# Side-chain swaps in a minibinder against a protein-tyrosine-phosphatase

The target is a protein-tyrosine-phosphatase from Silvanigrellaceae.

Target sequence: MEKINSILVVCLGNICRSPYAEYKLKELLKNKNQQNINVSSAGIYAMVGEKAHELSIQVGQERGLNLNAHIARQLNNKLIFENDLILVMDTAQKNRIEENYAAAKGKVRCLGEFRNQSVQDPYGKPYSAYEEMAHLVDDCLNDWVNEILV

Starting binder sequence: VSLTYEEYDERMSPELFREMRRVLGSEEAKELWHRLKSPPSEADKGNPDAAARFLALYAEAEALLARRKRRRRR

All structures and binding changes here are computed by a model, not measured.

## Design 1

By the model's reckoning, D9->N + S26->I + E31->L makes a much weaker binder than the template, the best design so far and here the starting sequence. In binder helix 1, N9 keeps the hydrogen bonds to target Y45 and N100 but lacks the charge for a salt bridge with R96. In helix 3, I26 cannot hydrogen-bond to target E50 as serine does, while position 31 stays peripheral. The lost polar pairings may explain the drop.

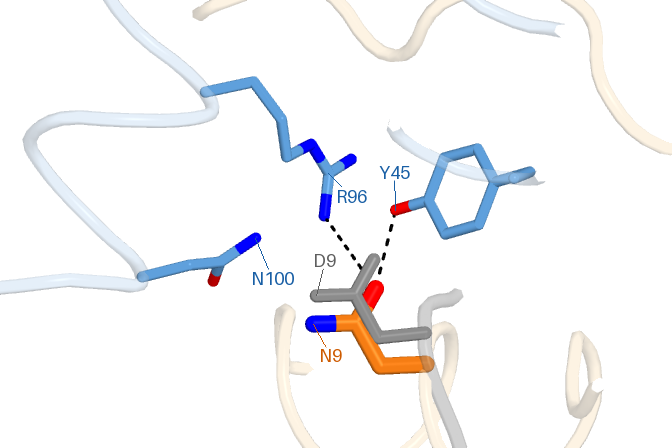
D9->N beside target Y45, R96 and N100, with the old side chain gray, the new one orange and target residues blue. Dashes in these pictures mark polar contacts in a single prediction; some don't hold up in repeat predictions, and the text doesn't count them.

## Design 2

The model says F17->L + E31->K + E42->K greatly weakens the interface. In binder helix 2, the F17 ring spans target M47, V48 and E50, whereas leucine reaches only M47. K42 gives up a hydrogen bond to target N95, and K31 finds no lasting partner. Reduced coverage of the target's M47–E50 loop is a plausible cause.

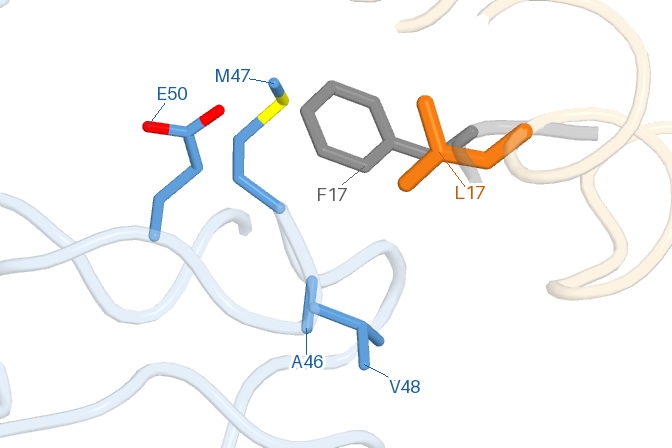
F17->L near target M47, V48 and E50.

## Design 3

With F17->Y + R21->K + E42->A, predicted binding holds steady. Tyrosine retains the ring's contacts and adds a hydrogen bond to target E50, with which binder K21 still forms a salt bridge. Binder K30 loses its own bridge to E50, and A42 lets go of target N95, so gains and losses may cancel.

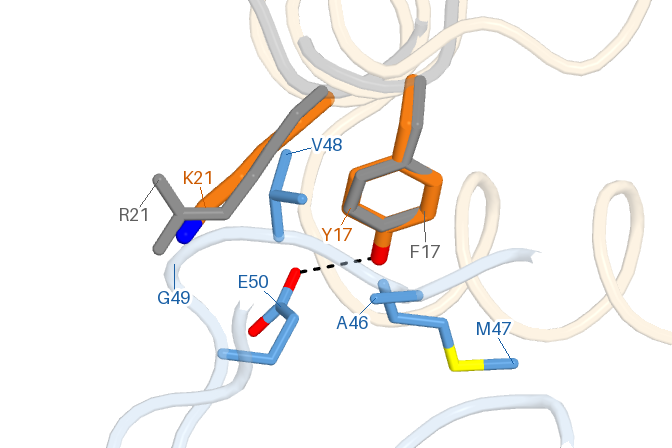
F17->Y and R21->K along target M47, V48 and E50.

## Design 4

If the binder takes on P14->A + R18->Y + K30->W, its engagement will likely be severely impaired. The model cannot place this design reliably, so its contacts are unknown. In the template, P14 and R18 rest against target V48, while K30 lies along M47 and pairs with E50. All three swaps alter the binder's hold on one loop.

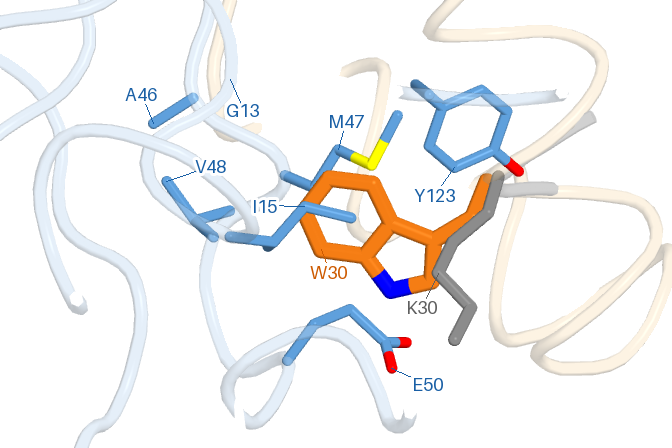
K30->W laid onto the template's pose, near target I15, M47, E50 and Y123.

## Design 5

The change is R21->K + E42->A + K45->A, and the computed verdict is neutral for binding. Binder K21 preserves the salt bridge to target E50 and hydrogen-bonds to the V48 backbone. The alanines abandon target N95 and E99, suggesting that those links from helix 3 are dispensable.

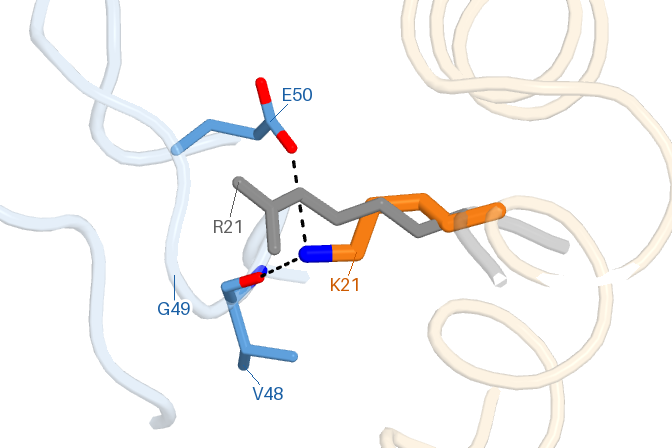
R21->K beside target V48, G49 and E50.

## Design 6

Against the template, Y5->W + M12->W + H34->L loses heavily on predicted affinity. Each new side chain keeps its predecessor's target partners: W5 meets R96, E99 and N100, W12 meets Y45, and L34 meets Y123. Binder E42 approaches the like-charged target E99, and binder P14 leaves V48, but these shifts do not clearly explain so large a loss.

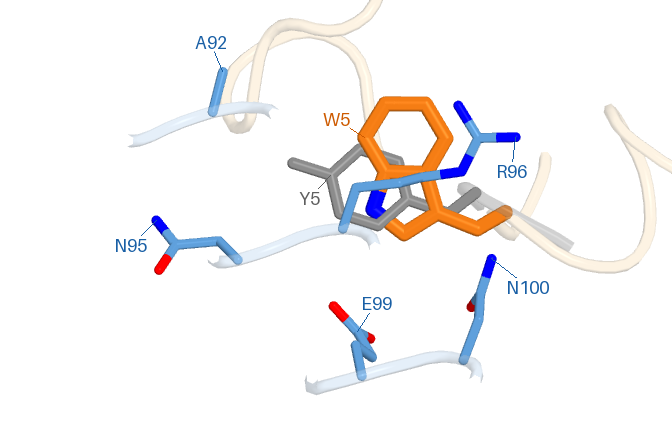
Y5->W against target R96, E99 and N100.

## Design 7

By the model's reckoning, S26->Y + K37->M + P39->I binds about as well as the template. Binder M37 trades a salt bridge with target D121 for contact across L12, G13 and Y45, and binder H34 now hydrogen-bonds to D121. Y26 touches target E50 without serine's hydrogen bond, and I39 leaves target L12. Position 37 appears not to need a charge.

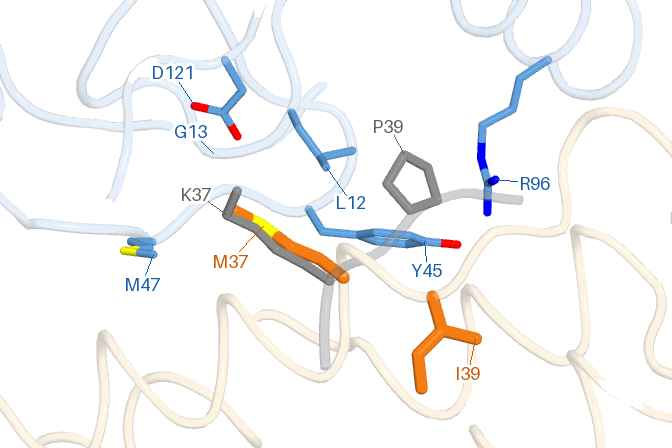
K37->M and P39->I near target L12, G13, Y45 and D121.

## Design 8

The model says S26->N + P39->V + K45->E weakens the interface. Binder N26 still hydrogen-bonds to target E50, but V39 loses target L12, and E45 puts a negative charge beside target E99. Since Design 5 tolerates alanine at binder position 45, repulsion is a likelier culprit than the missing salt bridge. Binder helix 2 also slips off target V48.

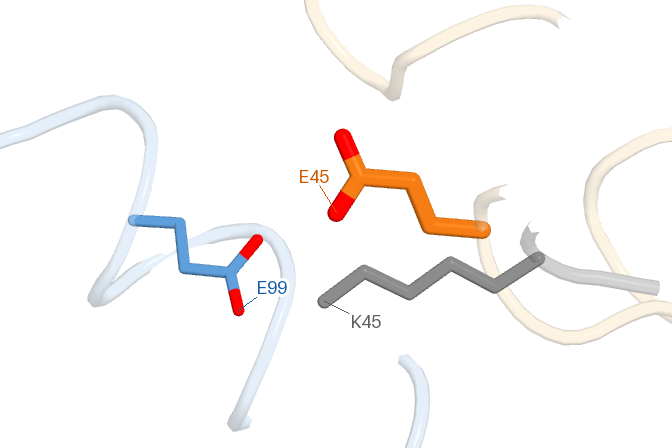
K45->E next to target E99.

## Design 9

With Y5->K + K37->A + P40->A, predicted binding rises, and this design becomes the template. Binder A40 settles against target Y45, where proline only grazes A92. A37 keeps target L12 but releases D121, which binder H34 picks up. Of tyrosine's target partners, K5 retains only R96.

Binder D44 gains a salt bridge with target R96, while binder K45 loses its bridge to E99. The smaller side chains may let helix 3 seat better, though no swap can be credited alone.

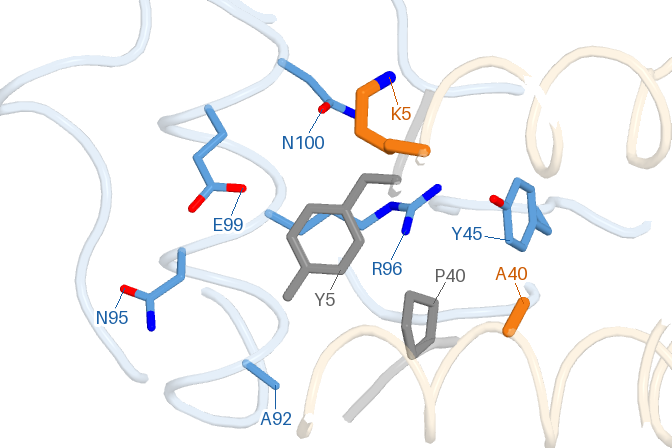
Y5->K and P40->A near target Y45, A92, R96 and E99.

## Design 10

If the binder takes on M12->F + R18->Y + K30->L, its engagement will likely be badly impaired. No dependable binding arrangement emerges. The swaps put rings where flexible binder side chains meet target Y45 and V48, and remove a charge that pairs with E50. R18->Y also appears in Design 4, again alongside a swap at 30, so their effects cannot be separated.

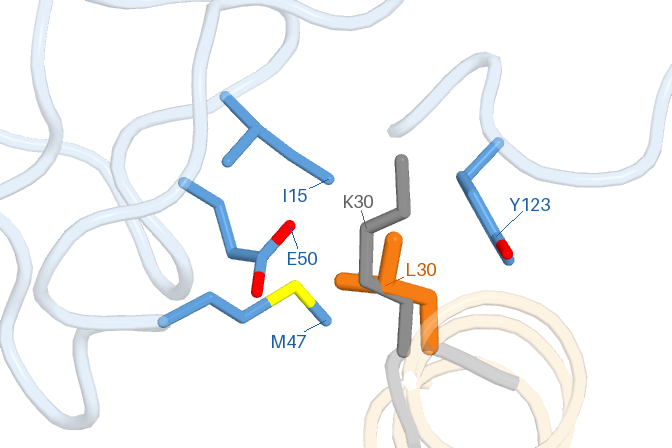
K30->L near target I15, M47, E50 and Y123.

## Design 11

The change is F17->I + R21->M + K30->L, and the computed verdict is strongly destabilizing for binding. Binder I17 reaches only target M47. M21 touches target E50 without balancing its charge, and L30 leaves E50 for I15 and Y123 while keeping M47. The target glutamate thus loses both salt bridges, which new hydrophobic contacts apparently cannot replace.

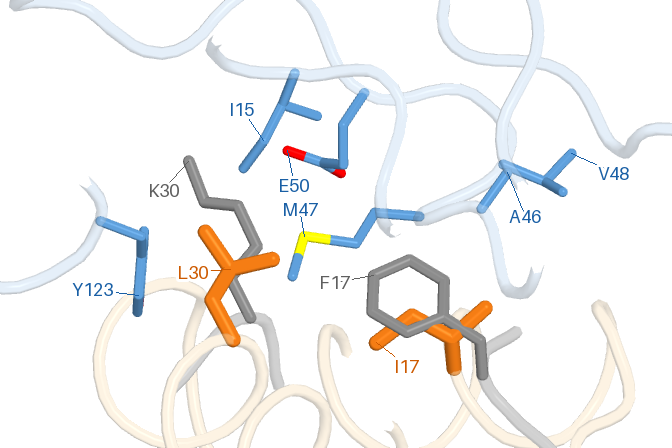
K30->L and F17->I near target I15, M47, E50 and Y123.

## Design 12

Against the template, Y8->F + R21->W + A37->Y loses by a wide margin on predicted affinity. Binder F8 remains marginal, and W21 offers target E50 a hydrogen bond in place of a salt bridge. Y37 spreads across target L12, G13, Y45 and M47, yet binder F17 and R18 lose V48. Added bulk may gain local contact at the expense of the overall fit.

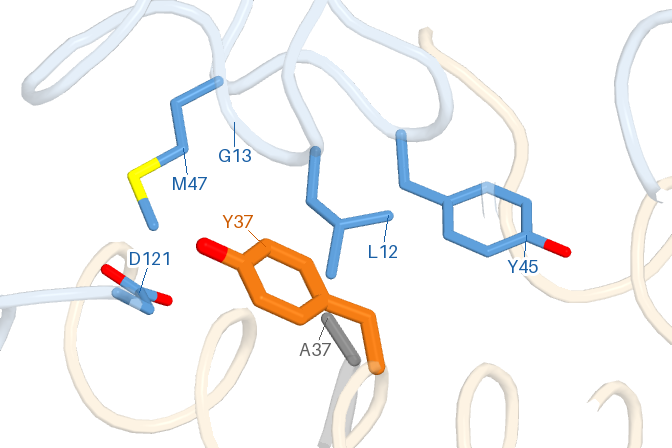
A37->Y among target L12, G13, Y45 and M47.

## Design 13

By the model's reckoning, R18->S + E31->W + A40->Q is a weaker binder than the template. Binder S18 no longer reaches target V48, and P14 loses it too. Q40 keeps target Y45, while the backbone of W31 hydrogen-bonds to target Y123. Uncovering V48 may contribute, but Design 7 loses contact there without a net cost.

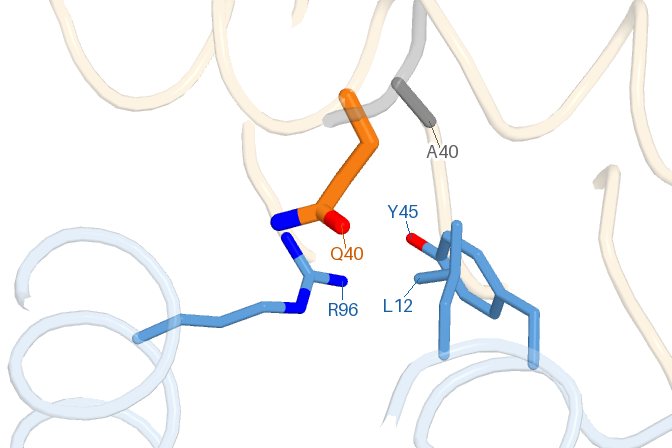
A40->Q near target L12, Y45 and R96.

## Design 14

The model says F17->L + R21->V + D44->R sharply weakens the interface. Its placement of the binder is too uncertain to read contacts from. The swaps remove the ring over target M47 and V48, take a positive partner from E50, and turn the binder aspartate paired with target R96 into a like charge. Any of these could be costly.

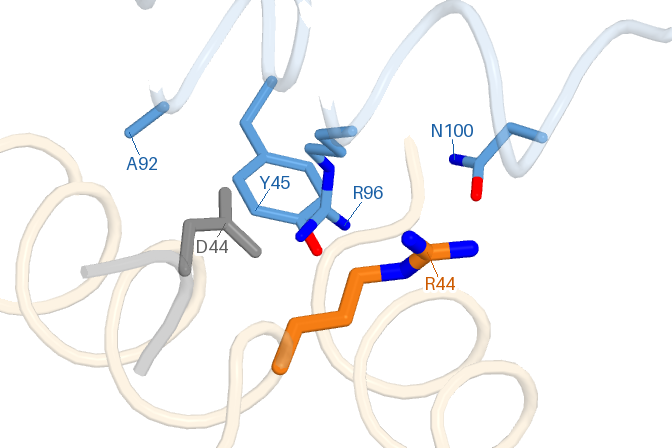
D44->R laid onto the template's pose, near target Y45, A92, R96 and N100.

## Design 15

With F17->R + R18->M + K45->Q, predicted binding drops. Binder R17 covers the same target residues as phenylalanine, adding a salt bridge to E50 and a hydrogen bond to the V48 backbone. M18 keeps target V48, and Q45 only brushes A92. However, binder K30 loses its bridge to E50 and P14 leaves V48, so the new bonds may largely displace existing contacts.

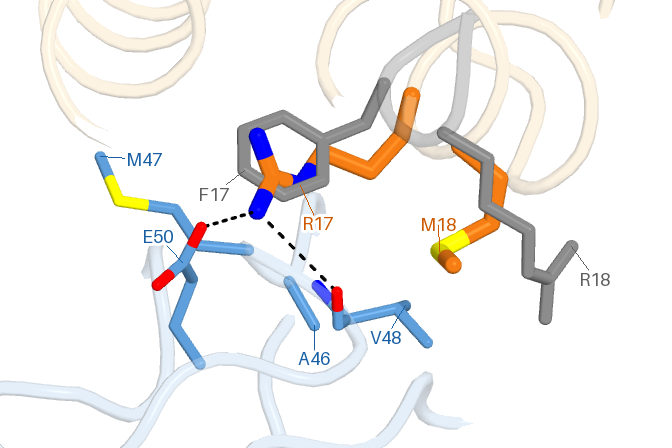
F17->R and R18->M along target M47, V48 and E50.

## Design 16

If the binder takes on M12->L + F17->Y + K30->M, its engagement will likely be preserved. In the binder's loop, L12 rests on target Y45 as methionine does, and Y17 again hydrogen-bonds to target E50. Uncharged M30 still lies along target M47 and E50. With binder R21 present, a long unbranched chain may suffice at 30.

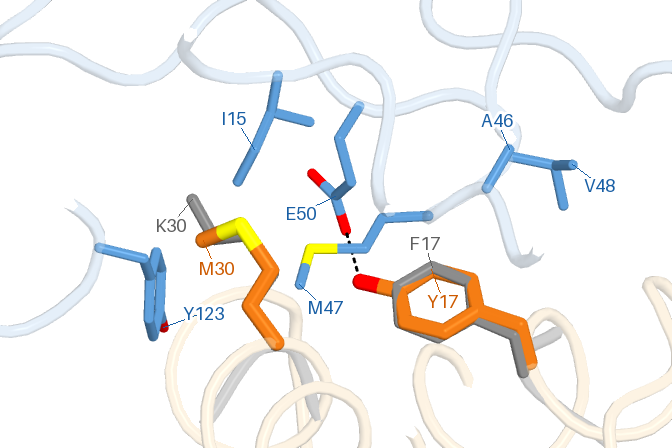
F17->Y and K30->M around target M47, V48 and E50.

## Design 17

The change is K5->R + R18->E + A37->N, and the computed verdict is neutral for binding. Binder R5 gains a salt bridge with target E99, and N37 touches target Y45 as well as L12. Meanwhile, binder E18 and P14 lose target V48, and H34 loses its hydrogen bond to D121. R18 therefore seems replaceable, at least with these accompanying gains.

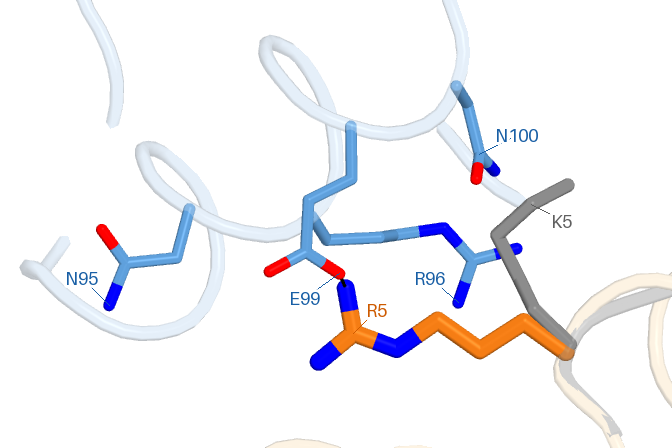
K5->R beside target R96, E99 and N100.

## Design 18

Against the template, K5->R + F17->M + H34->W ties on predicted affinity. Binder R5 bridges to target E99 but crowds the positive R96. M17 holds target M47 and V48, though not E50. W34 exchanges a hydrogen bond to target D121 for broad contact with L12, M47, D121 and Y123. Methionine's reach may explain why this design fares better than those with leucine or isoleucine at 17.

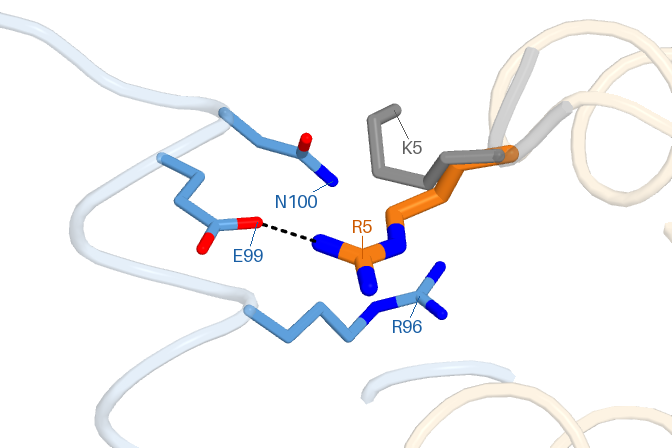
K5->R near target R96, E99 and N100.

## Design 19

By the model's reckoning, M12->L + F17->Y + S38->T is a stronger binder than the template, and it is carried forward. Binder L12 keeps target Y45, and Y17 adds its hydrogen bond to target E50 as binder K30 gives up its salt bridge there. Neither serine nor threonine at 38 makes lasting target contact.

Design 16 shares the first two swaps yet only ties. The difference lies in keeping K30, adding T38 or both, and the contacts do not explain it.

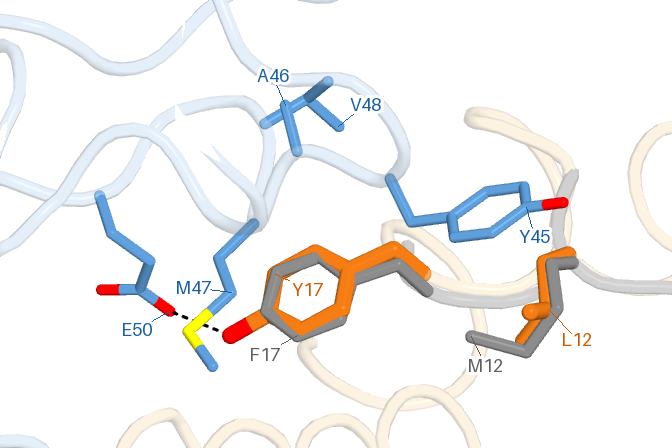
F17->Y and M12->L near target Y45, M47, V48 and E50.

## What the target wants from a binder

Design 19 is the best overall, with a confidently modelled interface and far stronger predicted binding than the start. It carries Y5->K + M12->L + F17->Y + K37->A + S38->T + P40->A.

Final binder sequence: VSLTKEEYDERLSPELYREMRRVLGSEEAKELWHRLATPASEADKGNPDAAARFLALYAEAEALLARRKRRRRR

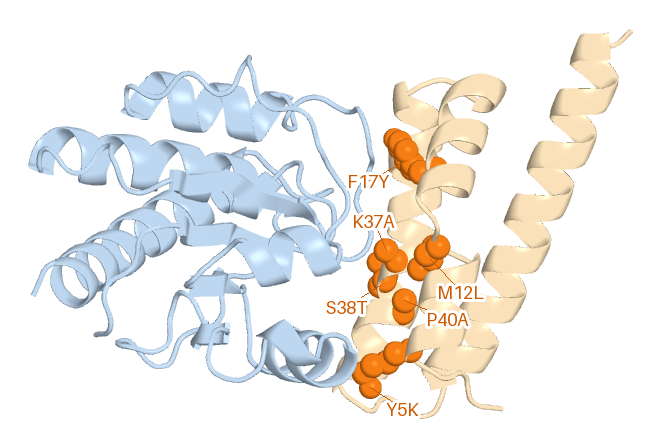
The final complex, with the target pale blue, the binder pale orange and side chains that differ from the start as orange spheres.

The predictions favor broad coverage of the target's Y45–E50 loop. Binder position 17 does best with an aromatic ring over target M47 and V48, tyrosine also bonding to E50, although methionine is tolerated. Position 21 suits arginine or lysine for pairing with E50, and position 30 suits a long lysine or methionine. Binder P14 and R18 flank target V48. Target Y45 is met by leucine or methionine at 12, alanine at 40 and binder W33, which is never varied.

On the target's helical side, the predictions favor aspartates at binder positions 9 and 44 facing R96, and lysine or arginine at 5 within reach of E99. Alanine suffices at 37 against target L12.

The predictions disfavor designs with leucine or isoleucine at 17, an uncharged residue at 21, rings at 12 or 18, leucine or tryptophan at 30, or like charges placed at 44 and 45 opposite target R96 and E99. Because every design combines swaps, these preferences are inferences from recurring patterns and chemistry.